Engineer: The target is a transport-associated protein from Planctomycetales: MQTLEVTLEERIGVAADDNPYLNGQAISLDNTSQRVVVRGVVTSYYEKQMAQETLLRIDGVESVENHLEVMRRRAR

The starting antibody Fv is: VH: EVQLVESGGGLVKPGGSLKLSCAASGFTFEDYFMSWVRQTPEKRLEWVAMIEDIDSYPYYPDSVKGRFTISRDNAKNTLYLQMSSLRSEDTAMYYCARDLTPLYFQYWGQGTLVTVSA VL: DIQMTQSPASQSASLGESVTITCLASQTIYFFLAWYQQKPGKSPQLLIYAASNLADGVPSRFSGSGSGTKFSFKISSLQAEDFVSYYCQQAFTPPATFGGGTKLEIK

All structures and binding effects here are computed predictions, with no experimental measurements behind them.

Numbering each chain sequentially, is HC E52->D/HC Y59->F predicted to gain or lose affinity relative to the start?

Analyst: Neither, so the start remains the current lead. In CDR-H2, the shorter D52 keeps the packing on target Y45 and the salt bridge to R72, but gives up hydrogen bonds to the Y45 and Y46 backbone. F59 still packs on target Y46, suggesting the hydroxyl is dispensable.

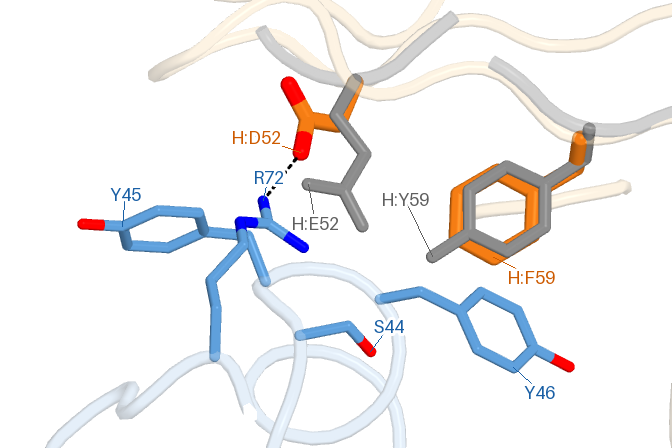
HC E52->D/HC Y59->F near target Y45, Y46 and R72, with old side chains gray, new ones orange and target residues blue. Only one of the repeated predictions is pictured each time, with dashes for its possible hydrogen bonds; only those that persist from model to model count as bonds in the text.

Engineer: Would HC D53->N/LC P94->K strengthen the grip?

Analyst: Yes, predicted binding strengthens, and both mutations carry forward. In CDR-H2, D53 only grazes target Y45, and N53 has no stable contact. In CDR-L3, K94 rests against target Y46 as proline did, while LC F32 loses target Y21. These contacts don't explain the gain.

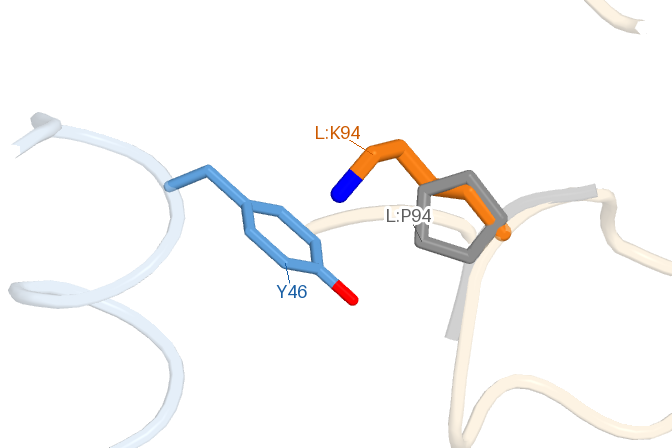
LC P94->K beside target Y46.

Engineer: How does HC I54->K/LC N53->Y stack up against the current lead?

Analyst: Ahead in predicted binding, so both are kept. In CDR-H2, lysine takes over isoleucine's packing on target Y45. In CDR-L2, Y53 lies against target R57, where asparagine had no lasting contact, though LC A50 loses a backbone hydrogen bond to that arginine. Aromatic rings pair well with arginine, which may help, but neither mutation is isolated.

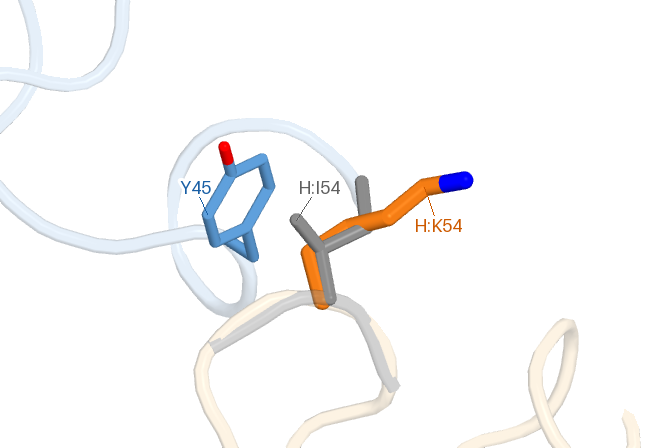
HC I54->K beside target Y45.

Engineer: Does LC Y30->E gain or lose affinity?

Analyst: It loses a great deal of predicted affinity. This CDR-L1 tyrosine hydrogen-bonds to the backbone of target D18 and packs on P20. With glutamate, the antibody has no reliable placement. A negative charge near D18 may be the trouble.

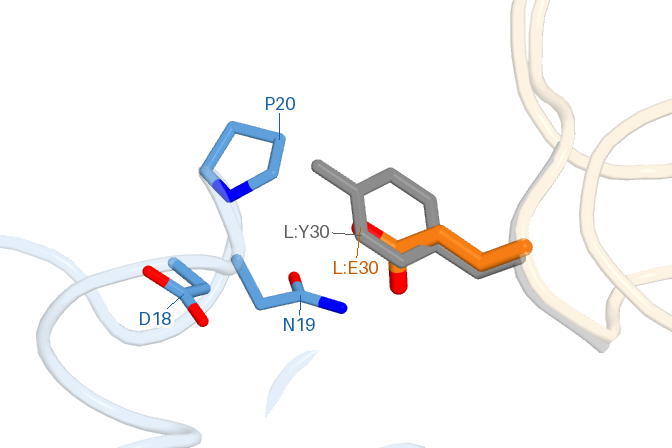
LC Y30->E overlaid on the earlier pose, near target D18, N19 and P20.

Engineer: Would HC F33->L tighten the hold?

Analyst: No, the modelled hold weakens sharply. The CDR-H1 phenylalanine sits against target Y45, Y46 and Q49, whereas leucine just brushes Q49. HC L103 picks up Y46, but that apparently cannot replace a broad ring meeting both tyrosines.

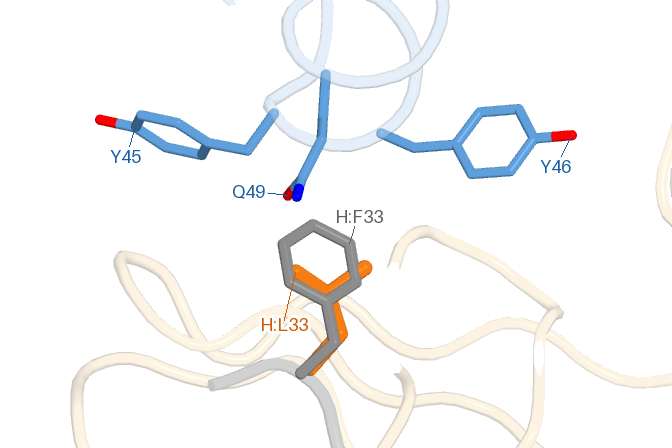
HC F33->L with target Y45, Y46 and Q49.

Engineer: How does LC F92->L compare?

Analyst: Far behind in predicted binding. In CDR-L3, F92 packs on target P20 and Y21 and makes a backbone hydrogen bond to Y21. The leucine candidate has no dependable pose. It is still hydrophobic, so this target loop probably needs the ring's particular shape.

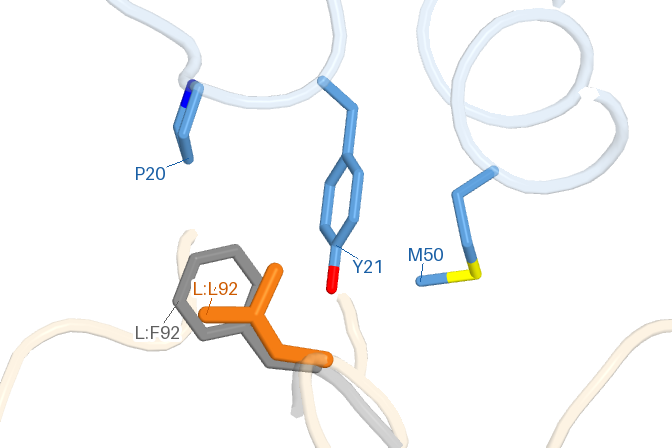
LC F92->L overlaid on the earlier pose, near target P20, Y21 and M50.

Engineer: Does affinity rise or fall with HC Y57->E?

Analyst: Predicted affinity falls. In CDR-H2, tyrosine's packing on target R72 gives way to a salt bridge, and HC F33 loses target Q49. An exposed charge pair pays a price for shedding water, so it may be worth less than a ring against this arginine.

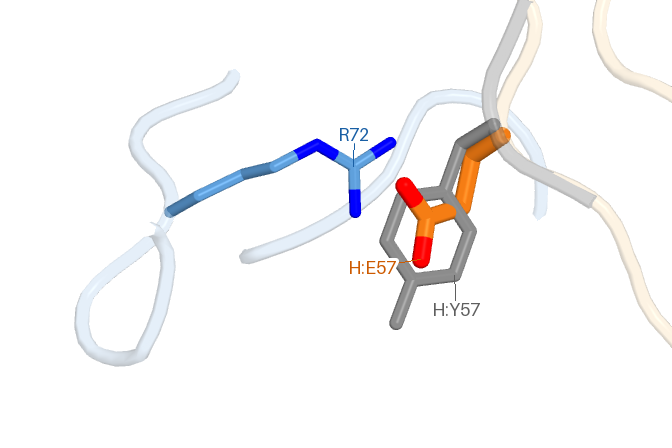
HC Y57->E beside target R72.

Engineer: Would HC Y59->H/LC F92->P strengthen binding?

Analyst: No, predicted binding is much weaker, with no trustworthy pose. The lead's HC Y59 meets target Y46, and its LC F92 meets P20 and Y21. Proline removes the aromatic ring and constrains the backbone. Given the leucine result, that could suffice, though histidine's share is unknown.

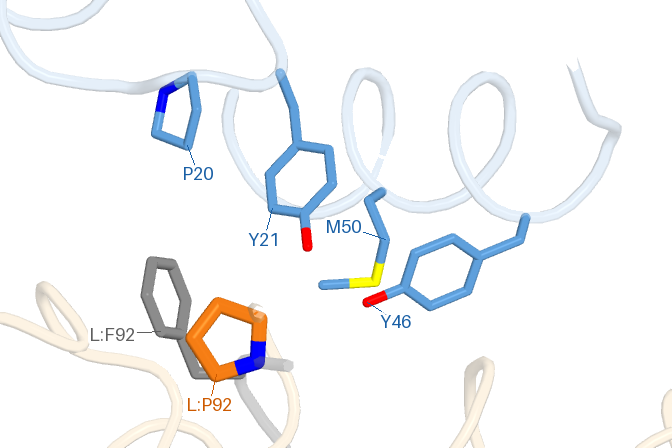
LC F92->P with target P20, Y21, Y46 and M50.

Engineer: Where does LC Y30->N stand against the current lead?

Analyst: Roughly level in the predictions, so tyrosine stays. Asparagine gives up target D18 and P20 and only skims N19. LC F32 gains target T54, while HC F33 loses Q49. Since a neutral replacement is tolerated, glutamate's setback more likely reflects its charge than the missing ring.

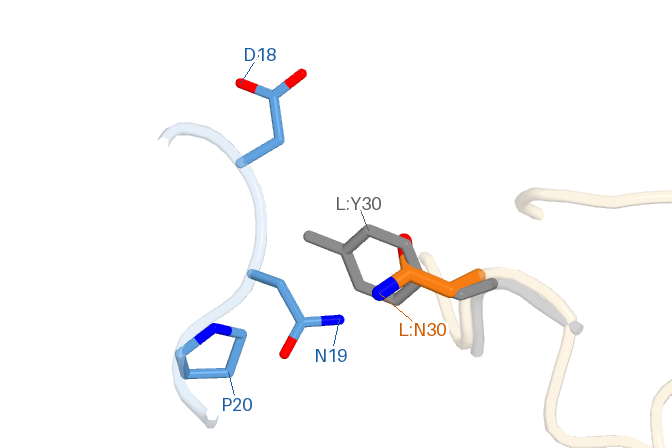
LC Y30->N near target D18, N19 and P20.

Engineer: Does HC T101->I/LC F92->W gain or lose affinity?

Analyst: It loses heavily in the predictions. In CDR-H3, isoleucine packs on target E53, which threonine hardly reaches. W92 keeps phenylalanine's contacts and adds target N19. LC F32 gains target T54, but LC Y30 loses P20. Tryptophan may crowd the loop, or isoleucine may suit a charged neighbor poorly; the contacts don't settle it.

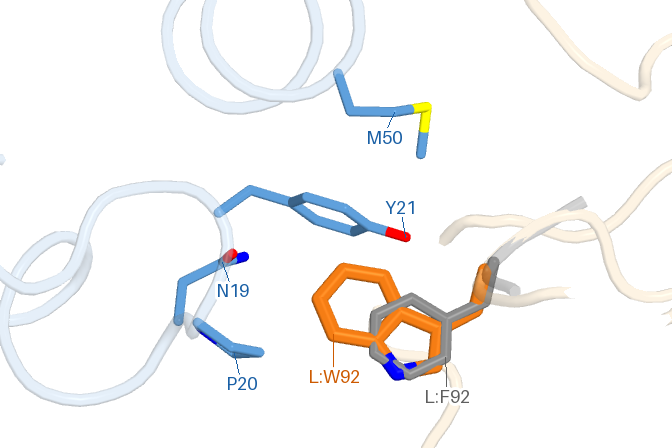
LC F92->W with target N19, P20, Y21 and M50.

Engineer: Would HC E52->M/HC T101->S improve the grip?

Analyst: No, the computed grip is far weaker, and no convincing pose emerges. Methionine cannot reproduce E52's salt bridge to target R72 or its hydrogen bonds to the Y45 and Y46 backbone. T101 has only a marginal contact with target E53, so I suspect the lost carboxylate, which aspartate preserved, but serine may contribute.

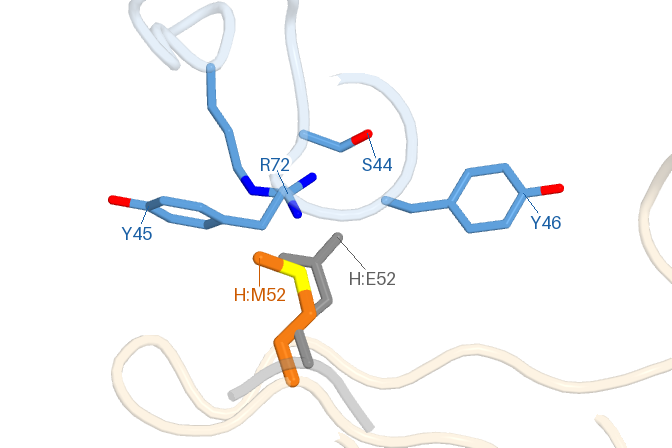
HC E52->M overlaid on the earlier pose, near target S44, Y45, Y46 and R72.

Engineer: How does LC F32->Y measure up?

Analyst: Ahead in predicted binding, and it becomes the current lead. In CDR-L1, phenylalanine packs only on target M50. Tyrosine keeps that, adds packing on Y21, and hydrogen-bonds to N19 and T54. The added hydroxyl seems to tie the target's loop and helix to a single binder residue.

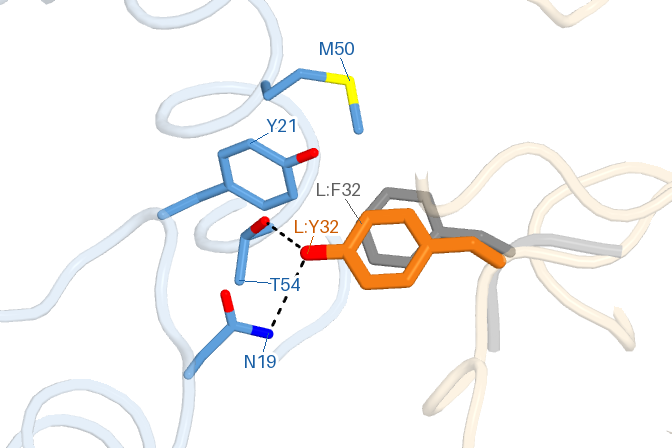
LC F32->Y among target N19, Y21, M50 and T54.

Engineer: Is affinity gained or lost with LC F31->Q/LC Y32->F?

Analyst: Much is lost in the predictions, and the pose becomes uncertain. Reverting Y32 removes the hydroxyl that bonds to target N19 and T54, while glutamine replaces the CDR-L1 ring lying on T54 and R57. Earlier leads held a pose with F32, so losing F31 probably matters too.

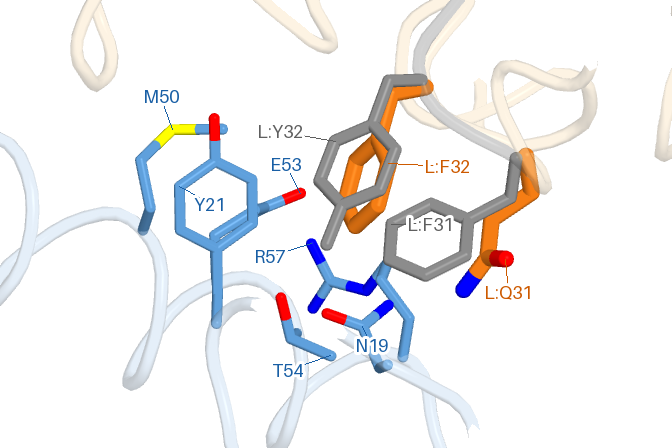
LC F31->Q/LC Y32->F overlaid on the earlier pose, near target N19, Y21, M50, T54 and R57.

Engineer: Would HC F33->I/LC A50->P make binding stronger?

Analyst: No, it is predicted to be far weaker. Like leucine, I33 loses target Y45 and Y46 and scarcely reaches Q49. In CDR-L2, proline keeps alanine's contact with target R57, but LC Y53 loses its own. Both mutations could hurt, and the result again suggests an aromatic ring belongs at HC 33.

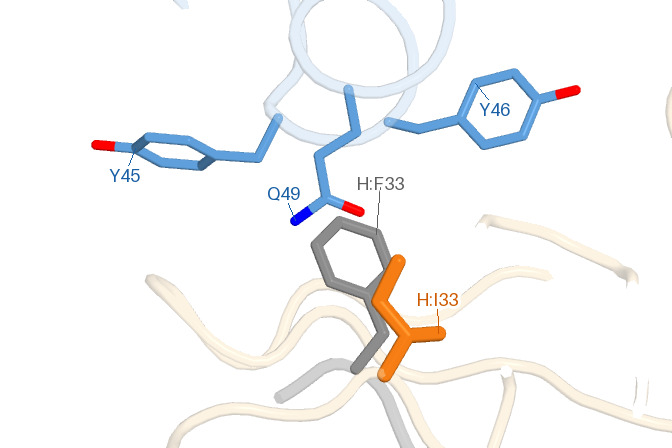
HC F33->I with target Y45, Y46 and Q49.

Engineer: How does LC Y32->I/LC A91->L fare against the current lead?

Analyst: Far behind in modelled binding. Isoleucine gives up tyrosine's hydrogen bonds and packing, leaving a faint touch on target T54. In CDR-L3, A91 grazes target M50, whereas L91 makes a backbone hydrogen bond to Y46. HC L103 gains target M50 and E53, but HC Y59 loses Y46. The new contacts apparently cannot offset the losses, though leucine's bulk may also interfere.

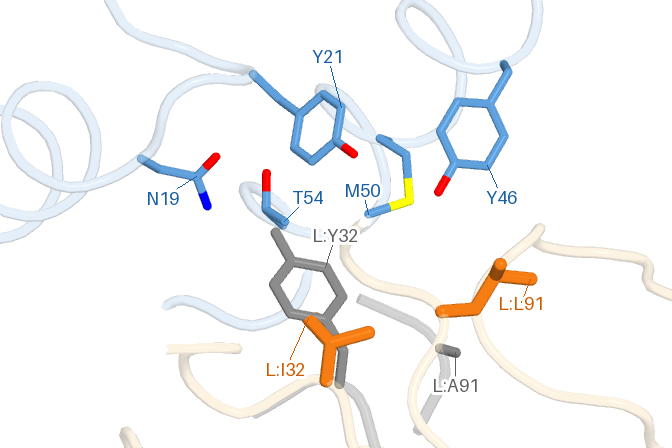
LC Y32->I/LC A91->L with target N19, Y21, Y46, M50 and T54.

Engineer: Which design is best overall?

Analyst: The one carrying HC D53->N/HC I54->K/LC F32->Y/LC N53->Y/LC P94->K. Its predicted binding is far better than the start's, with moderate confidence in the interface. Its sequence is: VH: EVQLVESGGGLVKPGGSLKLSCAASGFTFEDYFMSWVRQTPEKRLEWVAMIENKDSYPYYPDSVKGRFTISRDNAKNTLYLQMSSLRSEDTAMYYCARDLTPLYFQYWGQGTLVTVSA VL: DIQMTQSPASQSASLGESVTITCLASQTIYFYLAWYQQKPGKSPQLLIYAASYLADGVPSRFSGSGSGTKFSFKISSLQAEDFVSYYCQQAFTKPATFGGGTKLEIK

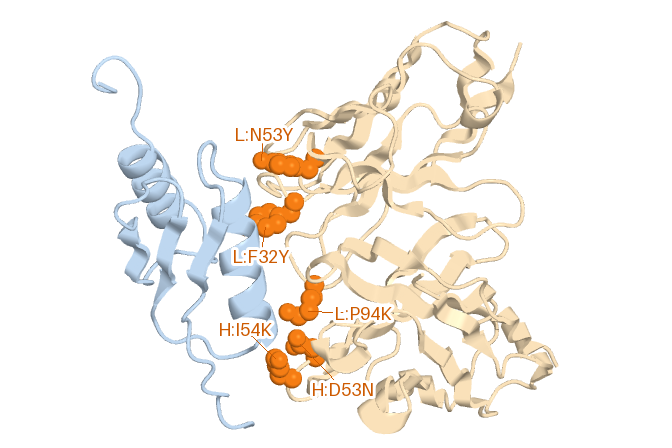
The final complex, target pale blue and binder pale orange, with side chains that differ from the start as orange spheres.

Engineer: What does this target want from a binder?

Analyst: The predictions mostly favor well-fitted aromatic rings. The target's helical Y45 and Y46 suit phenylalanine at HC 33, supported by HC Y59 and P102, and probably a carboxylate at HC 52. Its P20 and Y21 loop suits phenylalanine at LC 92. Tyrosine at LC 32 gives the clearest single gain, with a ring for target Y21 and M50 and a hydroxyl for N19 and T54.

The arginines also appear to prefer rings: HC Y57 on target R72, and LC F31 and Y53 on target R57, though the evidence for that LC pair comes from double mutations. LC 30 accepts tyrosine or asparagine.

The predictions argue against glutamate at LC 30 or HC 57, and against aliphatic replacements at HC 33, LC 92 and probably LC 32. Tryptophan at LC 92 is doubtful too, despite its extra contact.